Target, a phage portal protein from Burkholderia (possibly just one domain of it): MSAAACILYSDVPERLLVSAIRHRDGVTEADLIAFDECPFSGEITETEHGTQIAFPWPRNRTMRHAIGDWLTHHGINFAVVM

Starting binder, a nanobody (VHH): QVQLQESGGGLVQAGGSLRLSCAASGNSISNYDMGWYRQAPGKEREFVAAILIVGKTNYADSVKGRFTISRDNAKNTVYLQMNSLKPEDTAVYYCASNFWDYWGQGTQVTVSS

Folding the sequences together gives this model.
Amino acid sequence: MSAAACILYSDVPERLLVSAIRHRDGVTEADLIAFDECPFSGEITETEHGTQIAFPWPRNRTMRHAIGDWLTHHGINFAVVM
Amino acid sequence: QVQLQESGGGLVQAGGSLRLSCAASGNSISNYDMGWYRQAPGKEREFVAAILIVGKTNYADSVKGRFTISRDNAKNTVYLQMNSLKPEDTAVYYCASNFWDYWGQGTQVTVSS
Repeated sequence: MSAAACILYSDVPERLLVSAIRHRDGVTEADLIAFDECPFSGEITETEHGTQIAFPWPRNRTMRHAIGDWLTHHGINFAVVM
Repeated sequence: QVQLQESGGGLVQAGGSLRLSCAASGNSISNYDMGWYRQAPGKEREFVAAILIVGKTNYADSVKGRFTISRDNAKNTVYLQMNSLKPEDTAVYYCASNFWDYWGQGTQVTVSS
């Protein structure tokens, strides 16, 4: 099981959404979103609590800092889900 | 089982260029966000550049405008074109994906002043 940093879609500042690229992966059918300056794609999912975006939360500290810093820089609250 | 092999490092004078390669085997790189990271002696490993599944590229501020990440899905290889190299770019460079918690041997880049 891989950890993820999960955010609410509604918490993403609109300025990031207007320049983001959405893509449905033709193999996995995952609904992906890529933001400017973000090191990883997020996966868009629909939940009972609304639309969420899940980013990788890798074991490697450097990769965690890369995604964690991006989220913090933009003031986006996230929860780590196992 | 996925394997990553970095190559292309070496000794270069400041202002010079190098092209690093990361050959992947065991899985297609087109399915993953891929990135380059580096670690200078005595320092923490740091993010350098990423190429996302959709082709969008992102860079650390310290390398923007000088480095270009790209990939060739047919060769299952990720590249880092490094131009206008500075002594502070001296480091071991590692290729990695968001899926793998693996850092191979890396490739040494040394930029002399």

The site centres on a target loop running from Phe35 to Ser41. Nearby are the strand residues Ile21, His23, Leu32 and Ala34, and a stretch from Pro56 to Ala66 that leads into a helix. The binder's CDR1 and CDR2 meet the loop, CDR2 also covers the strands, and CDR3 and the framework reach the stretch beyond Pro56.

All structures and binding effects here are computed, and none has been measured. Numbering is sequential along each chain and follows no antibody scheme. Each round makes one mutation in the template, meaning the best binder so far.

Round 1 tests Leu52Phe in CDR2, which lowers predicted affinity relative to the template. Leucine rests on target Ala34 and Phe40, and phenylalanine adds Pro39 and Ser41. However, binder Asp33 stops packing on target Phe40 and Ser41, so the larger ring may be crowding its neighbour. Leu52 stays.

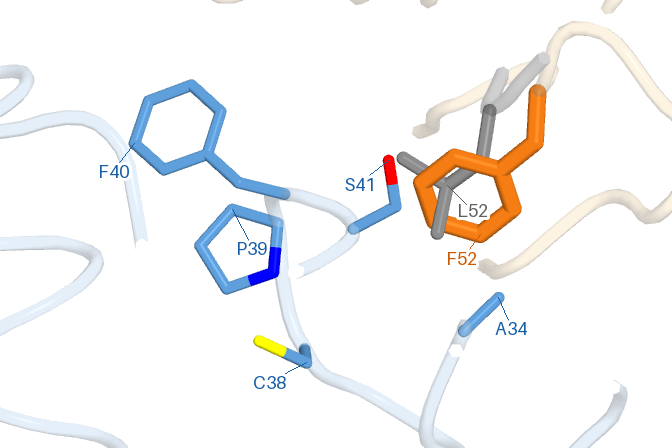
Leu52Phe beside target Ala34 and Cys38 to Ser41, with the old side chain gray, the new one orange and target residues blue. Dashes in these pictures mark polar contacts in a single prediction; some don't hold up in repeat predictions, and the text doesn't count them.

In round 2, Asp33Met in CDR1 is computed to bind much more weakly. Aspartate packs on target Phe40 and Ser41 and hydrogen bonds to both the side chain and backbone of Ser41. The variant has no reliable pose, plausibly because methionine is a poor substitute for that hydrogen-bond acceptor. The mutation is dropped.

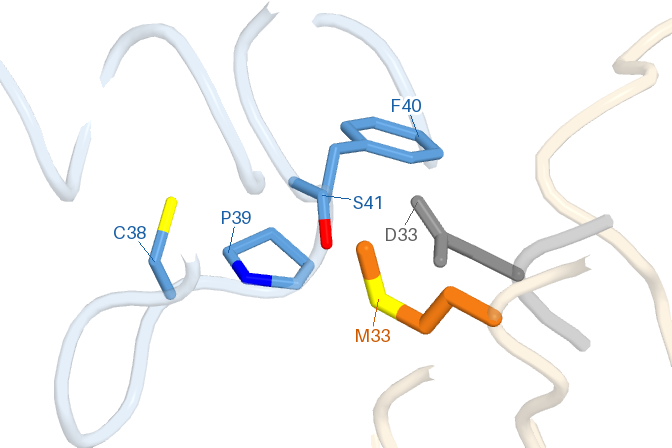
Asp33Met beside target Cys38 to Ser41.

Round 3 brings Asn98Ser in CDR3, which boosts predicted binding. Both side chains lie against target Phe40 and Pro56, and elsewhere binder Lys56 gains a hydrogen bond to the backbone of target Ser19. The smaller serine may fit more easily against these two rings. Ser98 joins the template.

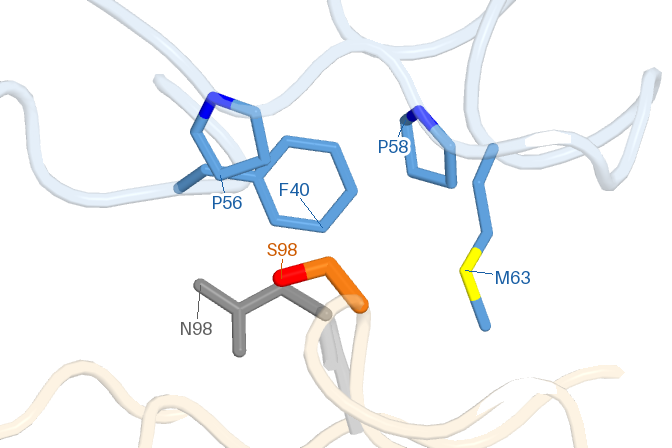
Asn98Ser with target Phe40, Pro56, Pro58 and Met63.

Round 4 sets Val54Phe in CDR2 against the template, and its modelled binding is inferior. Valine touches target Ile21 and His23. Phenylalanine also reaches Leu32 and Ala34, but binder Lys56 loses its bond to target Ser19. Extra bulk seems to suit this strand surface poorly, despite the wider contact, and valine is kept.

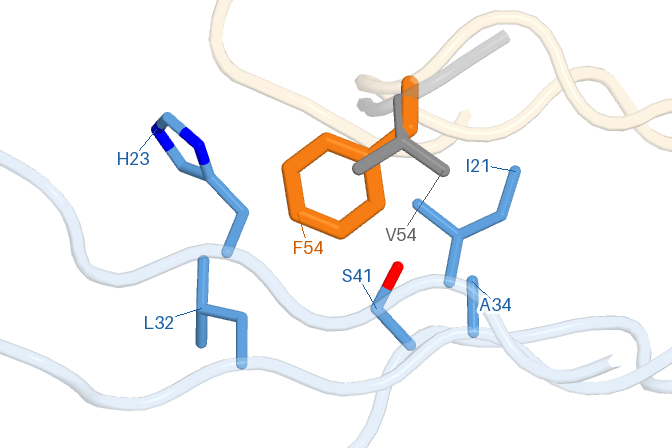
Val54Phe with target Ile21, His23, Leu32, Ala34 and Ser41.

In round 5, Asp33Glu raises predicted affinity. Glutamate keeps both hydrogen bonds to target Ser41 but no longer packs on Phe40. Binder Leu52 gains target Pro39 and binder Ile53 gains contact with target Leu32 and Ile33, while the Lys56 bond to target Ser19 and the Trp103 contact with target Met63 go. The longer side chain may hold the same carboxylate on Ser41 while letting CDR2 settle better. Glu33 is carried forward.

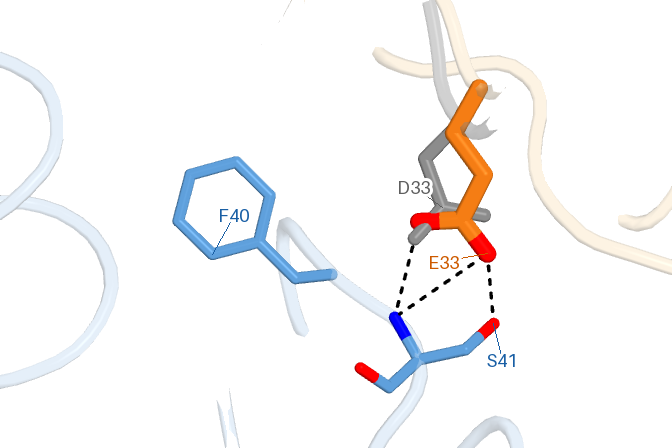
Asp33Glu with target Phe40 and Ser41.

For Trp100Asn in CDR3, round 6 computes far weaker binding. Tryptophan has no steady target contact, and asparagine only grazes target Asn60 and Met63. Yet binder Leu52 loses target Pro39, and binder Ile53 loses target Leu32 and Ile33. The tryptophan may support the shape of CDR3, and through it the wider binding face. It remains in place.

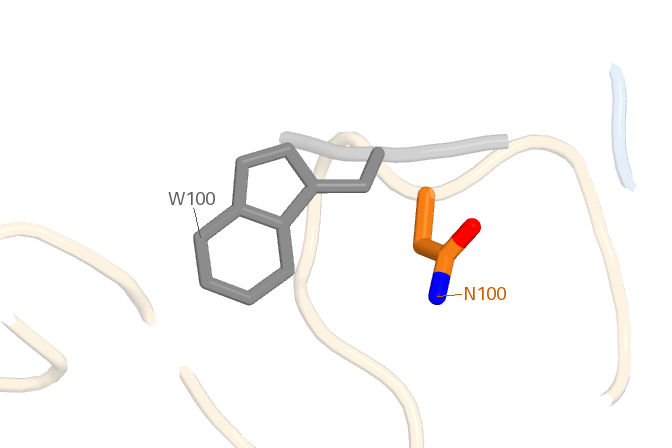
Trp100Asn, with no target residue near enough to draw.

Lys56Tyr in CDR2, the mutation of round 7, sharply reduces predicted binding. Lysine lies along target Ile21, Ala34, Phe35 and Asp36 and forms a salt bridge with Asp36. Tyrosine keeps only Ile21 and Ala34, and binder residues 52 and 53 lose contacts too. Binder Lys64 picks up a salt bridge to target Asp36, but this apparently cannot replace a positive charge at position 56. Lys56 stays.

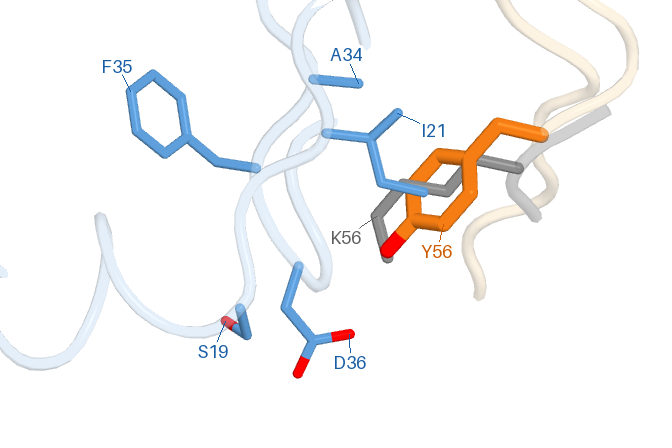
Lys56Tyr with target Ser19, Ile21, Ala34, Phe35 and Asp36.

In round 8, Val54Ser is modelled as superior to the template. Serine keeps valine's contact with target His23 and gives up Ile21. Binder Lys64 now packs on target Glu37, while binder Leu52 and Ile53 shed some contacts. The contacts do not clearly explain the gain, though a small, neutral polar group may suit the histidine. Ser54 enters the template.

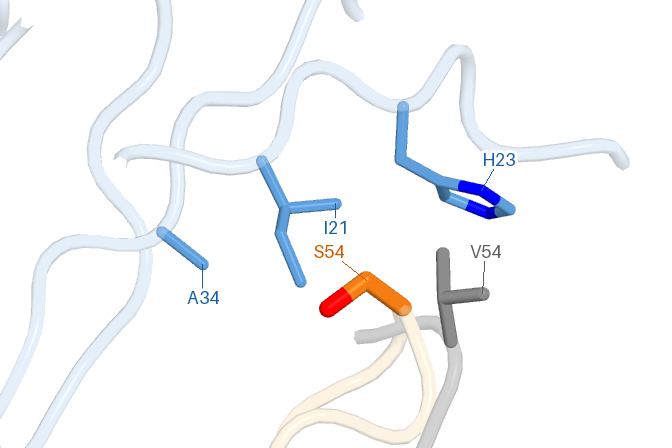
Val54Ser with target Ile21, His23 and Ala34.

Round 9 tries Glu33Asn, and predicted affinity falls steeply. Where glutamate holds target Ser41 through two hydrogen bonds, the variant finds no dependable pose. Asparagine is about the size of the original aspartate and can also hydrogen bond, which suggests that the negative charge matters. Glu33 is retained.

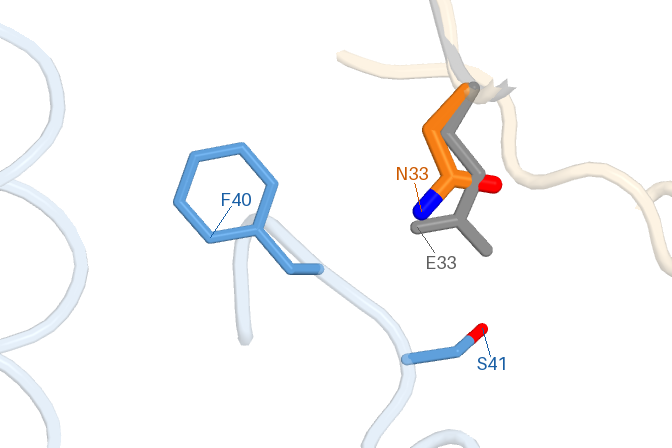
Glu33Asn overlaid on the template's pose, with target Phe40 and Ser41.

Round 10 computes essentially unaltered binding for Ser28Pro in CDR1. Neither residue makes steady contact with the target, and the loop appears to tolerate proline's stiffer backbone. The template is unchanged.

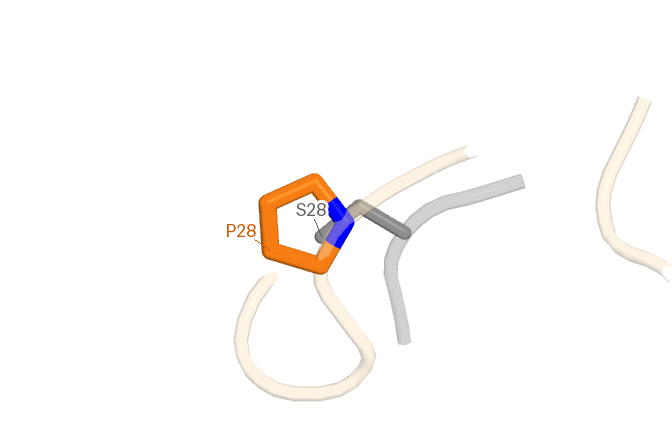
Ser28Pro, with no target residue within drawing range.

In round 11, Asp101Gly in CDR3 greatly reduces predicted binding. Aspartate packs against target Arg59, and without it the binder cannot be placed with confidence. Glycine removes an acidic group beside a basic one and also loosens the backbone, and either effect could be responsible. Asp101 is kept.

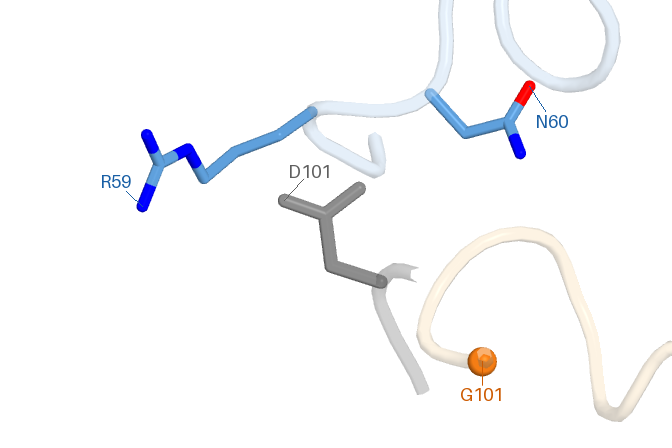
Asp101Gly overlaid on the template's pose, with target Arg59 and Asn60.

Round 12 compares Asn58Gly in CDR2 with the template and predicts far inferior binding. Asparagine hydrogen bonds to the backbone of target Phe35, Glu37 and Cys38 and packs along Asp36 to Cys38. An amide can both donate and accept hydrogen bonds, which suits an exposed loop backbone. Glycine offers no such grip, probably explaining why no reliable pose emerges. Asn58 stays.

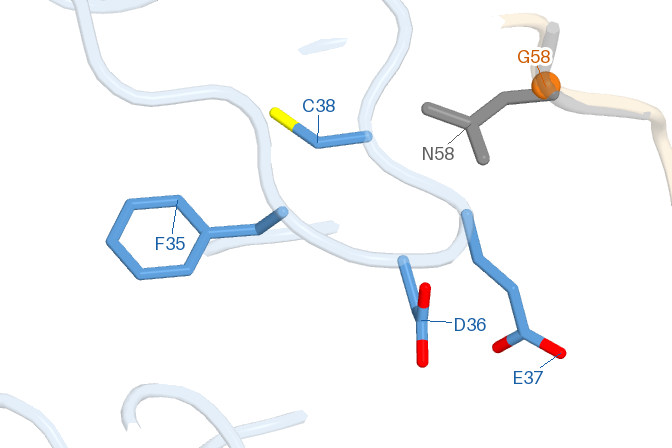
Asn58Gly overlaid on the template's pose, with target Phe35 to Cys38.

In round 13, Ile53Leu in CDR2 raises predicted affinity. Both residues pack on target Leu32, and no other contact changes. Moving the branch away from the backbone may improve this hydrophobic fit, although the contacts alone do not show it. Leu53 is carried forward.

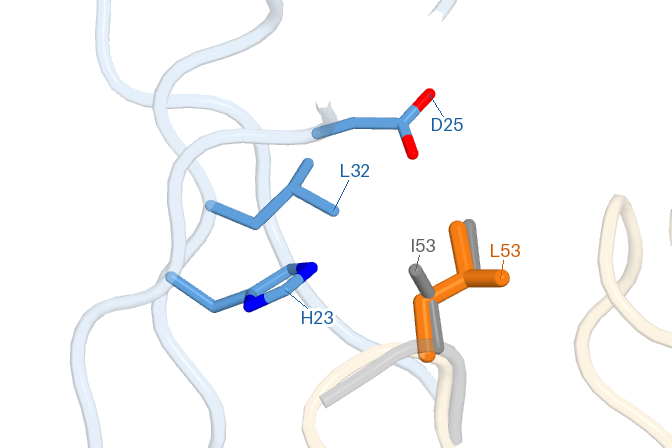
Ile53Leu with target His23, Asp25 and Leu32.

Glu33Gln, in round 14, is computed to bind far more weakly. The template's hydrogen bonds to target Ser41 give way to an uncertain pose. Glutamine has glutamate's length without its charge, so this again points to the carboxylate. The mutation is discarded.

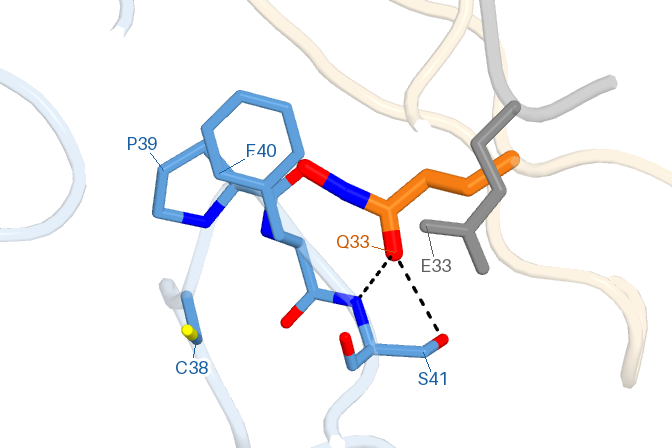
Glu33Gln beside target Cys38 to Ser41.

Round 15 introduces Ser54Lys, which strongly reduces predicted binding. Lysine touches target His23 just as serine does, so the contacts offer no explanation. Its length or its charge may be unwelcome beside the histidine. Ser54 remains.

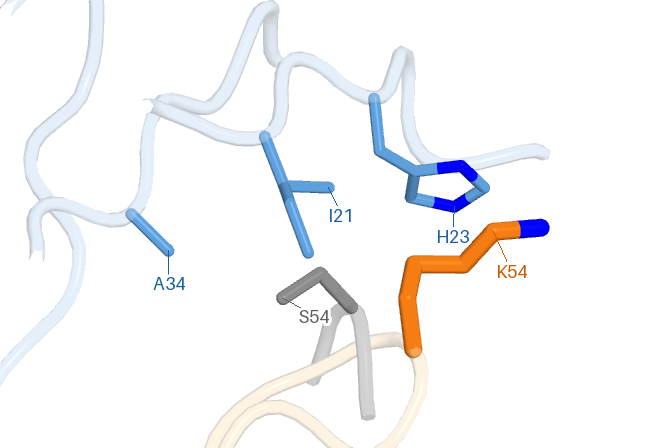
Ser54Lys with target Ile21, His23 and Ala34.

In round 16, Glu33Leu is modelled as far inferior to the template. Leucine cannot make glutamate's hydrogen bonds to target Ser41, and the variant has no trustworthy pose. As with methionine, hydrophobic bulk seems no replacement for the acid. Glu33 stays.

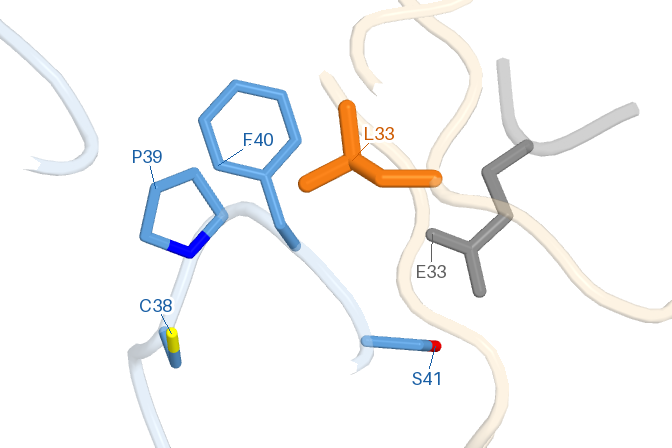
Glu33Leu beside target Cys38 to Ser41.

Round 17 tests Ser54Asp, which lowers predicted affinity by a wide margin. Aspartate keeps the contact with target His23, but binder Lys56 comes away from target Ile21. Since lysine also fares badly here, the position seems to disfavor charge of either sign. Serine is kept.

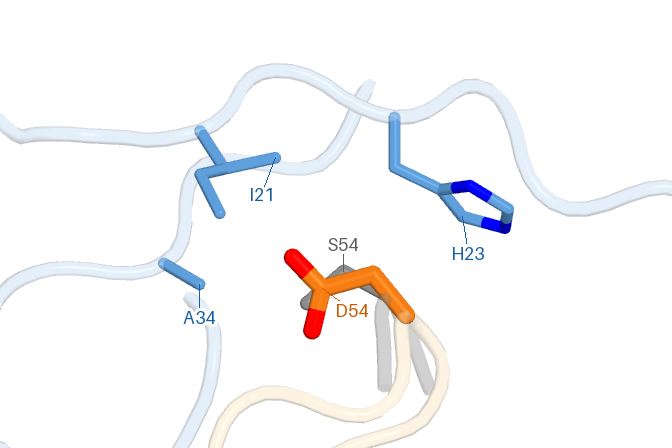
Ser54Asp with target Ile21, His23 and Ala34.

The best design overall carries Asp33Glu, Ile53Leu, Val54Ser and Asn98Ser. It has a confidently modelled interface and is predicted to bind far better than the starting nanobody.

Final sequence: QVQLQESGGGLVQAGGSLRLSCAASGNSISNYEMGWYRQAPGKEREFVAAILLSGKTNYADSVKGRFTISRDNAKNTVYLQMNSLKPEDTAVYYCASSFWDYWGQGTQVTVSS

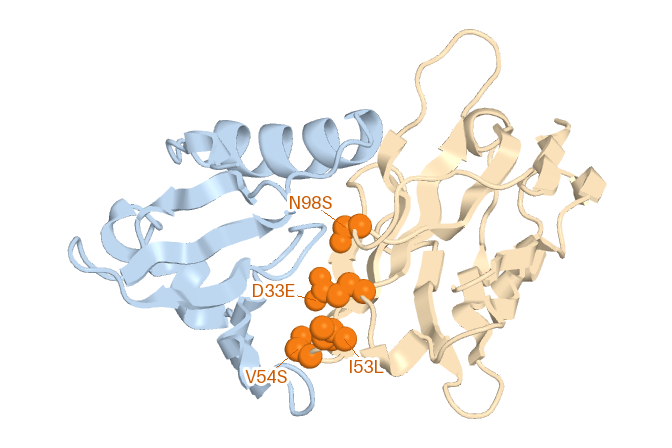
The final complex, with the target pale blue, the binder pale orange and the side chains that differ from the start as orange spheres.

The predictions favor a binder that grips the target's Phe35 to Ser41 loop through polar side chains. Binder position 33 calls for a carboxylate facing target Ser41, with glutamate preferred to aspartate, while the amides and hydrophobic residues tried there lose a confident pose. Binder Asn58 bonds to the loop's backbone, and binder Lys56 pairs with target Asp36. In CDR3, the predictions favor keeping Asp101 against target Arg59, and keeping Trp100 despite its lack of steady contact.

Around these anchors, the predictions favor modest side chains: leucine at 52 on target Ala34 and Phe40, leucine at 53 on target Leu32, serine at 54 by target His23, and serine at 98 on target Phe40 and Pro56. Framework residues, including Tyr37, Phe47, Lys64 and Trp103, also meet the target but are not varied. The changes to avoid are aromatic rings at 52, 54 or 56, a charge at 54, and glycine at 58 or 101. Touching more of the target does not by itself improve predicted binding.